The target is a putative quinol monooxygenase from Halobacteria.

Target sequence: MATGTQHQIAMIVIHSTITFDPDRAEEARELVRELAAASQREPGAIRYRAMTDLDDEHTVRFFEQYEDEAAWRAHAESDHYRAFVDRLPDLVDEPMETINFVDVEAPHVHEFTAEEAANEA

Starting binder sequence: MLREDVEELLEILKDRLERFTEEQREELERLVRDLMEEVKDEVEKLSPEKRRKFRKYVRAMLEVVASGPVGLFEVSKRQLKLAAERIRKRVKEM

Computed backbone of the complex, before any changes:
């Protein structure tokens, strides 16, 4: 966080992809829900979204935004992250992928409606 | 046996290690070697089935470390130490 004077914060953005074994999908889904819910409550987690891939119901994509390195470290050291990671070897046989963006500028968030989007076209 | 395992585990971290200085690489490699030496006796007590499950667990924990933000050595080191704690705990529970 900025101290006294606003400064750009080195944001970390992470996009991870995990394809869970189909025969473990129910357990995996529940664990992912627990992980995401707890991660969203972390003070330094700007956004934490776990999403099912439209083309593969057993593929989960994680979109994560942390305000800085310390925030990401707190997530990686959390009990909920540990609980999830401890179970991964039993839930996944496929390689996992993580794409990391470090030193990202703070997000610019813009909300708009479908009507607004159509008028801009 | 465990020496070969150490080499396989370091391969998981290869891309990360390539981004660090030689001193930083040696420090992370030492952490992996020390961990495997620390758990050696407990691993040798495991049945063949449990040993295979343990190896899978260890590889997964290092894959998690390898998945973190690249170029952040102190973060990588802390994550490797955390993984080591998980691994030490797991072998004793098996």
């Amino acid at each position: 966080m900025a101290t006294g004077t606003q400064h750009q914060i080195a944001m970390i953005v992470i996009h991870s992809t995990i394809t869970f074994d189909p025969d473990r999908a129910e357990e995996a889904r529940e664990l992912v829900r627990e992980l995401a819910a707890a991660s969203q409550r972390e003070p330094g987690a700007i956004r934490y979204r776990a999403m099912t891939d439209l083309d593969d119901e057993h593929t989960v994509r994680f979109f994560e935004q942390y305000e800085d390195e310390a925030a990401w470290r707190a997530h990686a050291e959390s009990d909920h992250y540990r609980a999830f990671v401890d179970r991964l070897p039993d839930l996944v046989d496929e390689p996992m992928e993580t794409i990391n963006f470090v030193d990202v500028e703070a997000p610019h968030v813009h909300e708009f409606t479908a009507e607004e989007a159509a008028n801009e076209a | 046996m465990l020496r070969e395992d150490v080499e396989e585990l370091l391969e998981i971290l290869k891309d990360r290690l390539e981004r660090f200085t030689e001193e930083q690489r040696e420090e992370l490699e030492r952490l992996v070697r020390d961990l495997m030496e620390e758990v050696k006796d407990e691993v040798e007590k495991l049945s063949p089935e449990k040993r295979r499950k343990f190896r899978k667990y260890v590889r997964a924990m290092l894959e998690v470390v390898a998945s973190g933000p690249v170029g952040l050595f102190e973060v990588s080191k802390r994550q490797l130490k955390l993984a080591a704690e998980r691994i030490r705990k797991r072998v004793k529970e098996m």

All structures and binding outcomes described here are computed predictions, not measurements.

The first variant carries p.Gln79Met in helix 4 of the binder, where the glutamine rests against target Trp72. Compared with the parent sequence, meaning the best design so far, the swap produces about equivalent predicted binding and is not kept. Methionine still meets Trp72 and also reaches target Ala76, while binder Arg90 gains a salt bridge to target Asp90. Added contacts evidently need not add up to a better design.

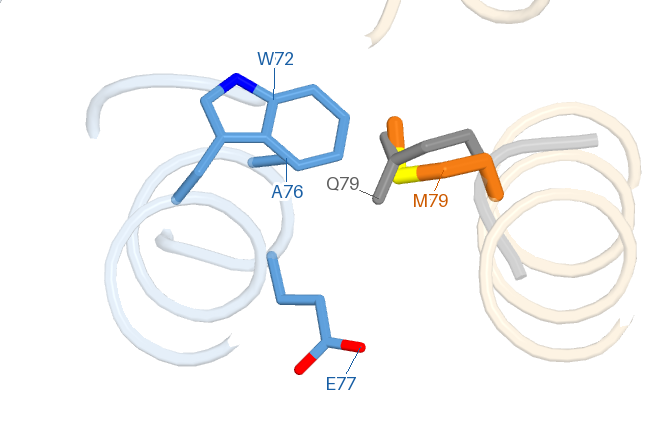
The p.Gln79Met swap, with the old side chain in gray, the new one in orange, and target Trp72, Ala76 and Glu77 in blue. Here and below, any dashes link polar atoms that lie close in one sampled model; the text follows the consensus of the predictions, so the two can differ.

One position earlier, p.Arg78Lys replaces an arginine that lies against target Arg73 despite their shared positive charge. The swap renders the binder less potent in predicted binding. The variant has no reliably modelled placement on the target, so its contacts cannot explain the loss. Since lysine is also positive, charge alone seems not to account for what arginine contributes.

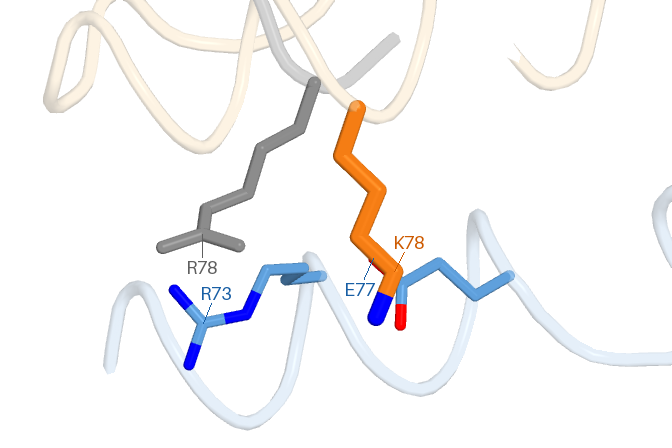
The p.Arg78Lys swap beside target Arg73 and Glu77.

In helix 3, binder Lys56 touches target Pro89, hydrogen bonds to its backbone and forms a salt bridge with target Asp93. It is p.Lys56Ala that is evaluated here, and the result is predicted to be a looser binder than the parent sequence. How this variant sits is uncertain, but alanine has neither the reach nor the charge to reproduce the lysine's polar interactions.

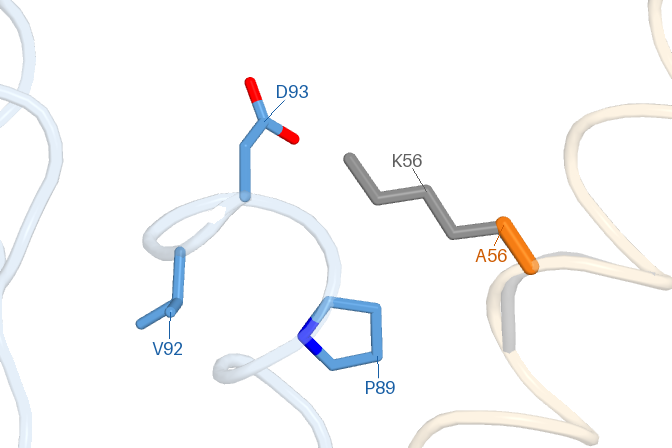
The p.Lys56Ala variant laid onto the parent's pose, with target Pro89, Val92 and Asp93.

A turn along the same helix, p.Ala60Val changes another residue that touches target Pro89. Following this swap, the binder is expected to bind far more tightly, and the variant becomes the parent sequence. Valine contacts target Leu88 as well as Pro89, and binder Lys56 gains a hydrogen bond to the backbone of target Val92. The modestly larger nonpolar group probably fills space that alanine leaves open and settles the helix against the target.

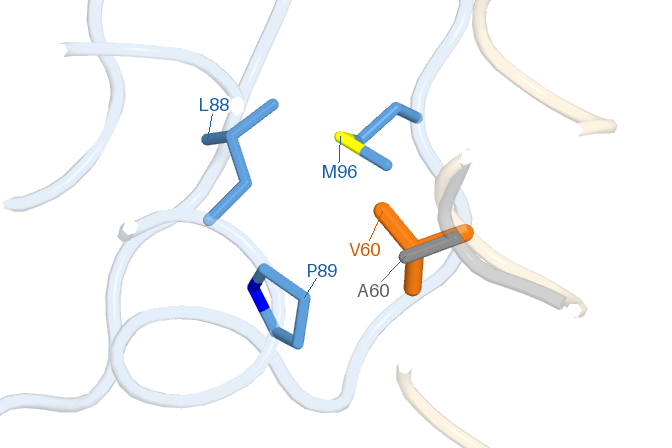
The p.Ala60Val swap with target Leu88, Pro89 and Met96.

Binder Val64, also in helix 3, sits against target Tyr81 and Val85. Compared with the parent sequence, p.Val64Tyr produces looser predicted binding. Tyrosine keeps those partners and extends to target Leu88 and Met96. The contacts do not explain the decline, though a bulky ring with a polar hydroxyl may fit this largely nonpolar patch poorly.

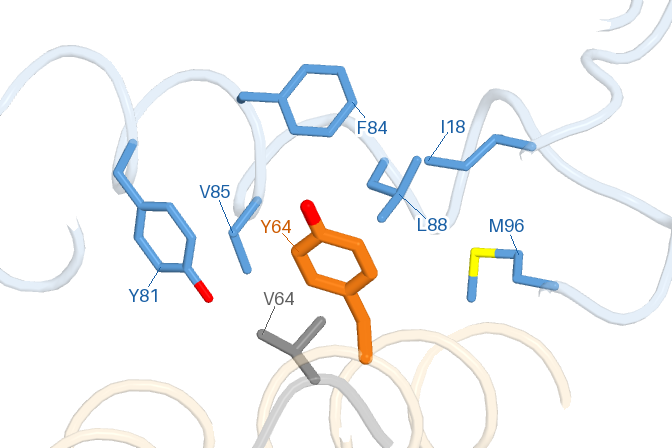
The p.Val64Tyr swap among target Ile18, Tyr81, Phe84, Val85, Leu88 and Met96.

In helix 4, p.Arg86Ser replaces a binder arginine that lies against the likewise positive target Arg82. The swap renders the binder more potent in predicted binding and is carried forward. Serine only grazes Arg82, but binder Glu85 now forms a salt bridge with that arginine and binder Leu82 rests on it, although binder Met61 loses target Pro89. The likely benefit is relief of repulsion and crowding, which lets an acidic neighbor engage the target's charge.

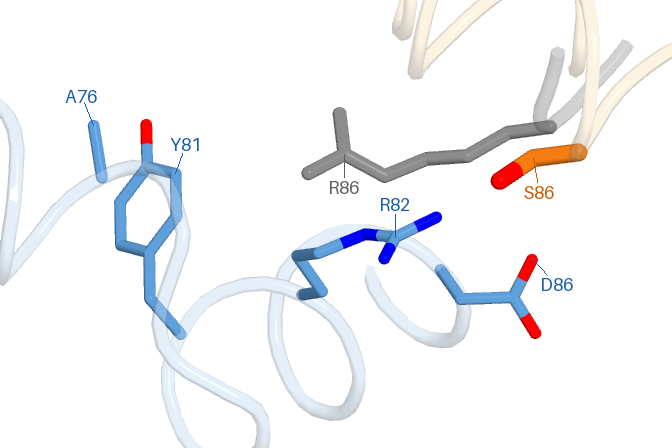
The p.Arg86Ser swap with target Ala76, Tyr81, Arg82 and Asp86.

The newly installed serine, in marginal contact with target Arg82, changes next. It is p.Ser86His that is evaluated, and the variant is modelled as a looser binder than the parent sequence. Histidine leans on Arg82 and hydrogen bonds to target Asp86, but binder Leu82 and Glu85 both lose their hold on Arg82. The ring appears to displace interactions worth more than its own.

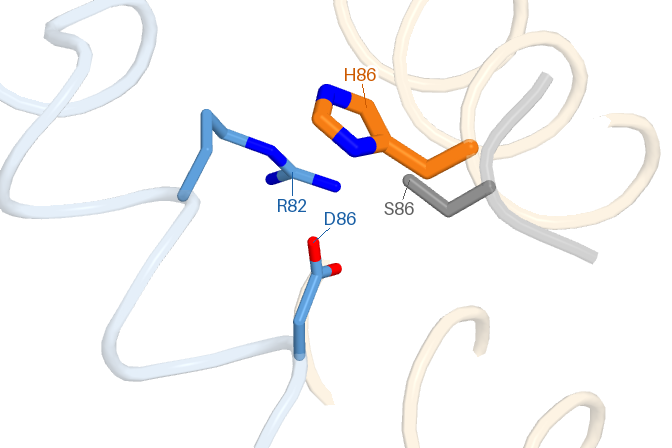
The p.Ser86His swap beside target Arg82 and Asp86.

Further along helix 4, binder Arg90 hydrogen bonds to the backbone of target Asp86 and forms salt bridges with target Asp86 and Asp90. Following p.Arg90Asn, the binder is predicted to bind less tightly. Asparagine makes no lasting contact with the target, and binder Leu82 parts from target Arg82. This acidic patch seems to call for a long, positive side chain.

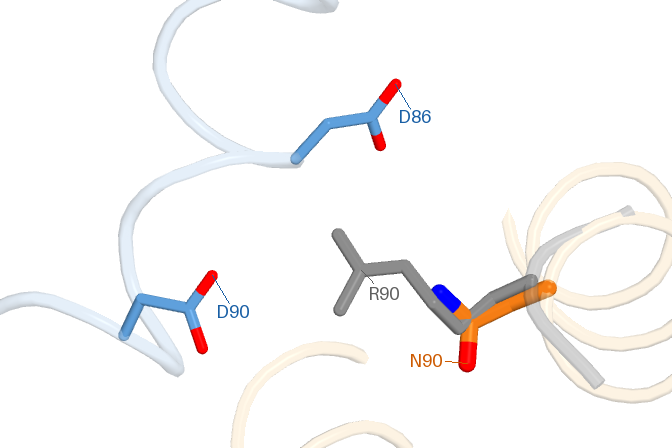
The p.Arg90Asn swap with target Asp86 and Asp90.

In the binder loop between helices 3 and 4, Pro69 nestles against target Ile12, Ile14, Trp72 and Asn100. Set against the parent sequence, p.Pro69Gln produces looser computed binding. Glutamine makes only a hydrogen bond from its backbone to Asn100, which binder Val70 now also touches. The loss of a compact nonpolar ring against the isoleucines and tryptophan is the probable cost, perhaps along with some loop rigidity.

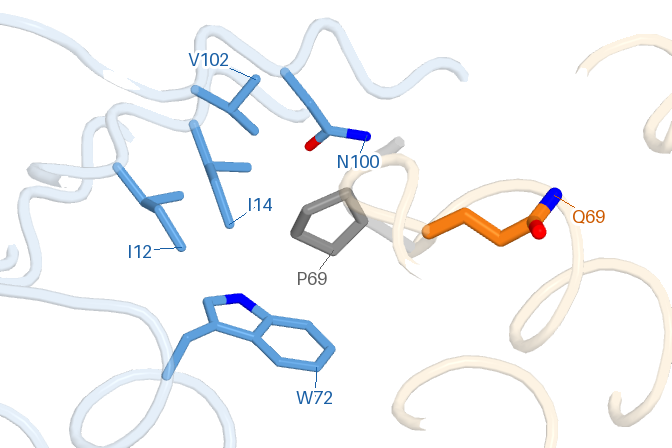
The p.Pro69Gln swap among target Ile12, Ile14, Trp72, Asn100 and Val102.

In the same loop, p.Gly71Tyr replaces a glycine that has no persistent contact with the target. The swap renders the binder far more potent in predicted binding, and this variant becomes the parent sequence. Tyrosine has no persistent target contact either. Elsewhere, binder Met61 regains target Pro89, binder Val64 picks up target Tyr81 again, and binder Gln79 gains a hydrogen bond to target Glu77, while binder Leu72 and Val75 leave target Glu69. The effect appears indirect: replacing a flexible glycine may favor a loop shape that seats both helices better.

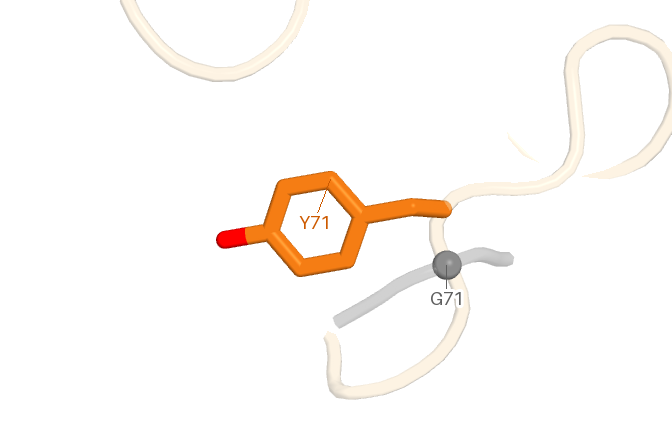
The p.Gly71Tyr swap, with no target residue near enough to be drawn.

Binder Gln79 now both touches target Trp72 and hydrogen bonds to target Glu77. It is p.Gln79Lys that is tested, and the result is expected to be a looser binder than the parent sequence. Lysine keeps the Trp72 contact but loses the hydrogen bond and forms no salt bridge in its place. An opposite charge nearby is apparently no substitute for a well-placed amide. The earlier methionine was tolerated in a parent that lacked this bond.

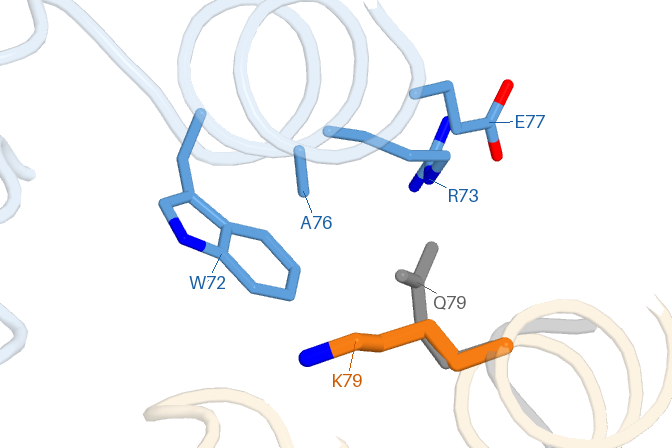
The p.Gln79Lys swap with target Trp72, Arg73, Ala76 and Glu77.

Back in helix 3, binder Lys56 touches target Pro89, hydrogen bonds to the backbones of target Pro89 and Val92, and pairs with target Asp93. Following p.Lys56Met, the binder is predicted to bind less tightly. Methionine retains only the nonpolar contact with Pro89. Because it is similar to lysine in length, the comparison suggests that the charged amino group is what matters.

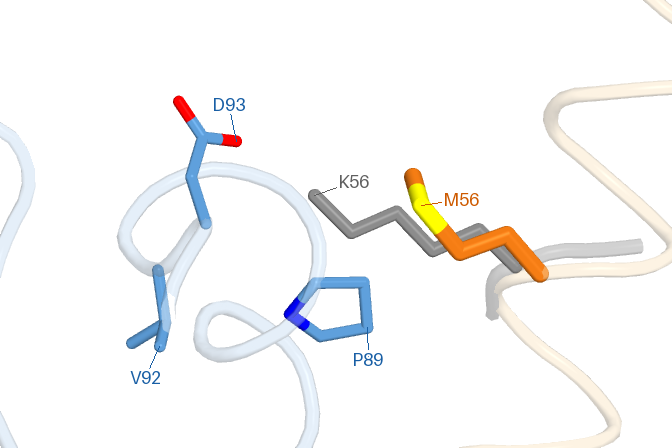
The p.Lys56Met swap beside target Pro89, Val92 and Asp93.

In the current parent sequence, binder Ser86 hydrogen bonds to target Arg82. Compared with that parent, p.Ser86Pro produces far looser predicted binding. Proline merely brushes target Asp86, and binder Met61, Val64 and Gln79 lose their contacts with target Pro89, Tyr81 and Trp72, respectively. Proline cannot donate the backbone hydrogen bond that a helix relies on, so it may distort helix 4 and disturb packing well beyond its own position.

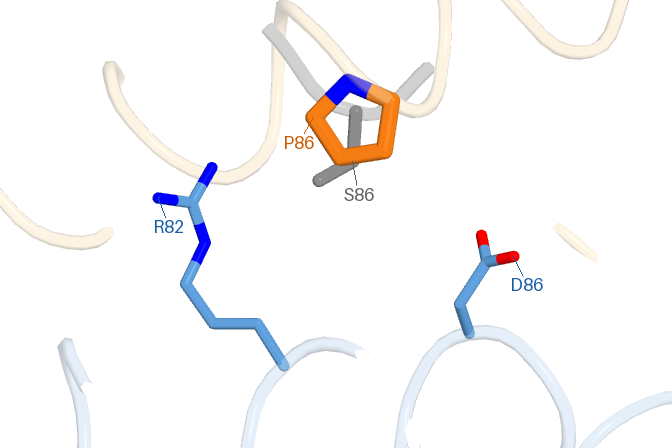
The p.Ser86Pro swap with target Arg82 and Asp86.

The swap p.Pro69His returns to the binder's loop proline and its contacts with target Ile12, Ile14, Trp72 and Asn100. It renders the binder far less potent in modelled binding. Histidine touches only Trp72, and in helix 3 binder Lys56, Tyr57 and Val64 lose packing against target Pro89, Asp86 and Tyr81, respectively. As with glutamine, a larger and more polar residue seems unable to take proline's place against the target's strands.

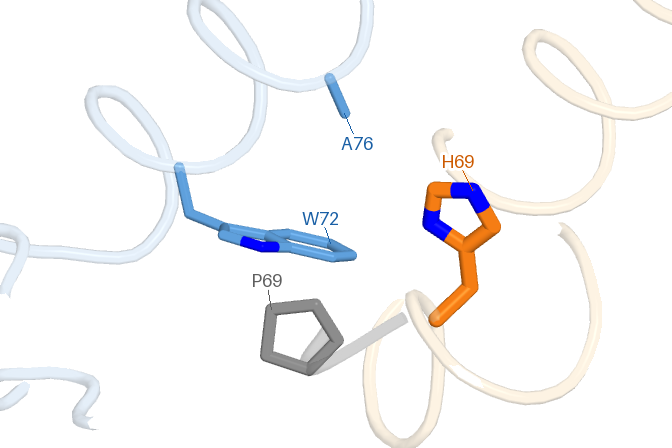
The p.Pro69His swap, with the old binder laid onto the new pose, near target Trp72 and Ala76.

Binder Tyr57, in helix 3, lies against target Asp86 and Pro89 and hydrogen bonds to the aspartate. It is p.Tyr57Leu that is evaluated, and the variant is predicted to be a far looser binder than the parent sequence. Leucine keeps only Pro89. In helix 4, binder Val75 loses target Trp72, and binder Gln79 and Leu82 lose target Glu77. A purely nonpolar side chain appears insufficient here, even though binder Ser86 picks up a hydrogen bond to target Asp86.

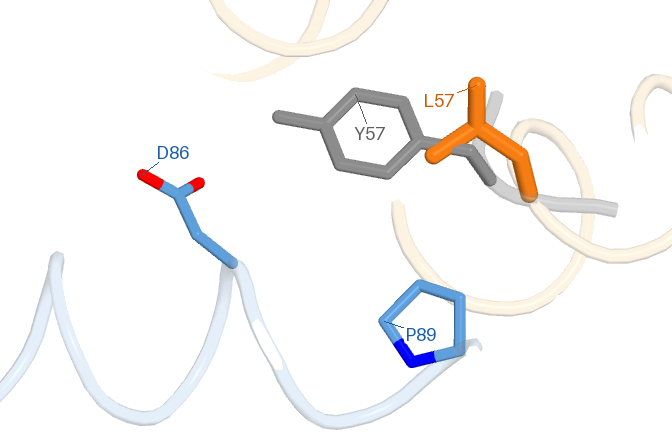
The p.Tyr57Leu swap beside target Asp86 and Pro89.

The swap p.Tyr57Asn puts a small polar residue in place of the same tyrosine, which spans target Asp86 and Pro89. Following it, the binder is expected to bind far less tightly. Asparagine also keeps only Pro89, and the binder shifts on the target, drawing its Pro69 away from target Ile12 and Ile14. Taken with leucine, this suggests that the position needs tyrosine's combination of reach, ring surface and terminal hydroxyl.

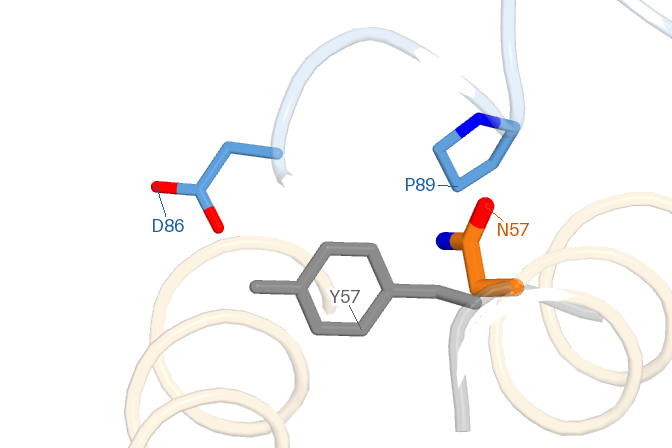
The p.Tyr57Asn swap beside target Asp86 and Pro89.

In helix 4, p.Ser86Trp replaces the binder serine that hydrogen bonds to target Arg82. Compared with the parent sequence, it produces looser computed binding. Tryptophan lies against Arg82, but binder Glu85 loses its salt bridge to that residue, and binder Arg90 loses its hydrogen bond to the backbone of target Asp86. As with histidine, bulk here probably obstructs the polar contacts of neighboring residues.

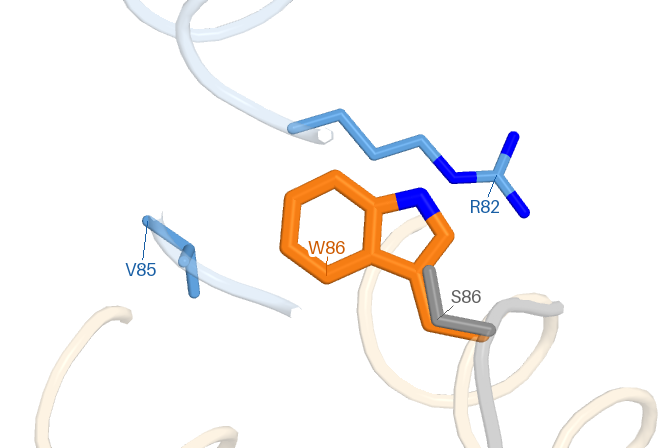
The p.Ser86Trp swap with target Arg82 and Val85.

The swap p.Lys56Gly changes the binder lysine that engages target Pro89, Val92 and Asp93. It renders the binder less potent in predicted binding. Glycine makes no sustained contact with the target and may also loosen helix 3. The simplest reading, shared with alanine and methionine, is that the lysine's hydrogen bonds and salt bridge are missed.

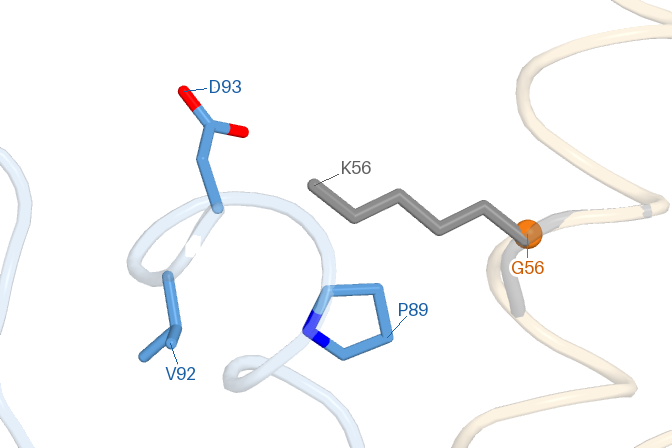
The p.Lys56Gly swap with target Pro89, Val92 and Asp93.

The best design overall combines p.Ala60Val, p.Arg86Ser and p.Gly71Tyr. It is predicted to bind far better than the starting binder, and its interface is modelled with confidence.

Final binder sequence: MLREDVEELLEILKDRLERFTEEQREELERLVRDLMEEVKDEVEKLSPEKRRKFRKYVRVMLEVVASGPVYLFEVSKRQLKLAAESIRKRVKEM

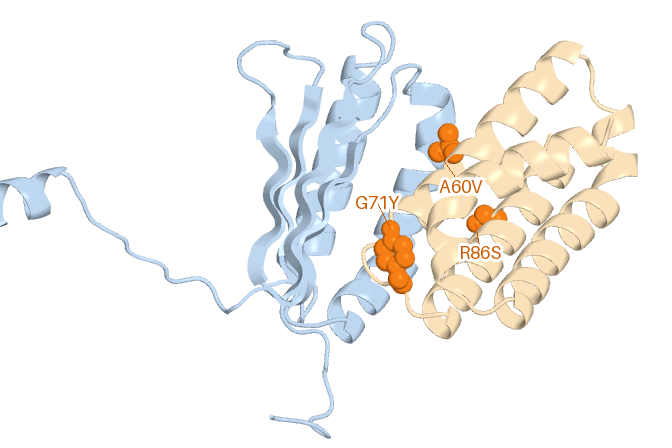
The whole final complex, with the target in pale blue, the binder in pale orange and the side chains that differ from the start as orange spheres.

Against this target, the predictions favor a binder whose helix 3 covers target Tyr81, Val85 and Pro89 with moderately sized nonpolar side chains, here Val60, Met61 and Val64. Valine does much better than alanine at position 60, although its contact with target Leu88 does not persist in the final model, and better than tyrosine at 64. Polar anchors border this patch: binder Lys56 for target Asp93 and the nearby backbone, and binder Tyr57 for target Asp86.

In the binder's loop, the predictions favor Pro69 against target Ile12, Ile14, Trp72 and Asn100, with binder Val70 also on Trp72. They prefer tyrosine to glycine at position 71, apparently for an indirect reason. In helix 4, they favor binder Arg78 and Gln79 facing target Glu77, binder Arg90 reaching target Asp86, and a small serine at binder position 86 that leaves binder Glu85 free to pair with target Arg82.

The predictions disfavor removing the positive charge at binder positions 56 or 90, shortening the side chain at 57, placing larger polar residues at 69, and using lysine at 78 or 79. At position 86, they argue against arginine, bulky rings and, above all, proline.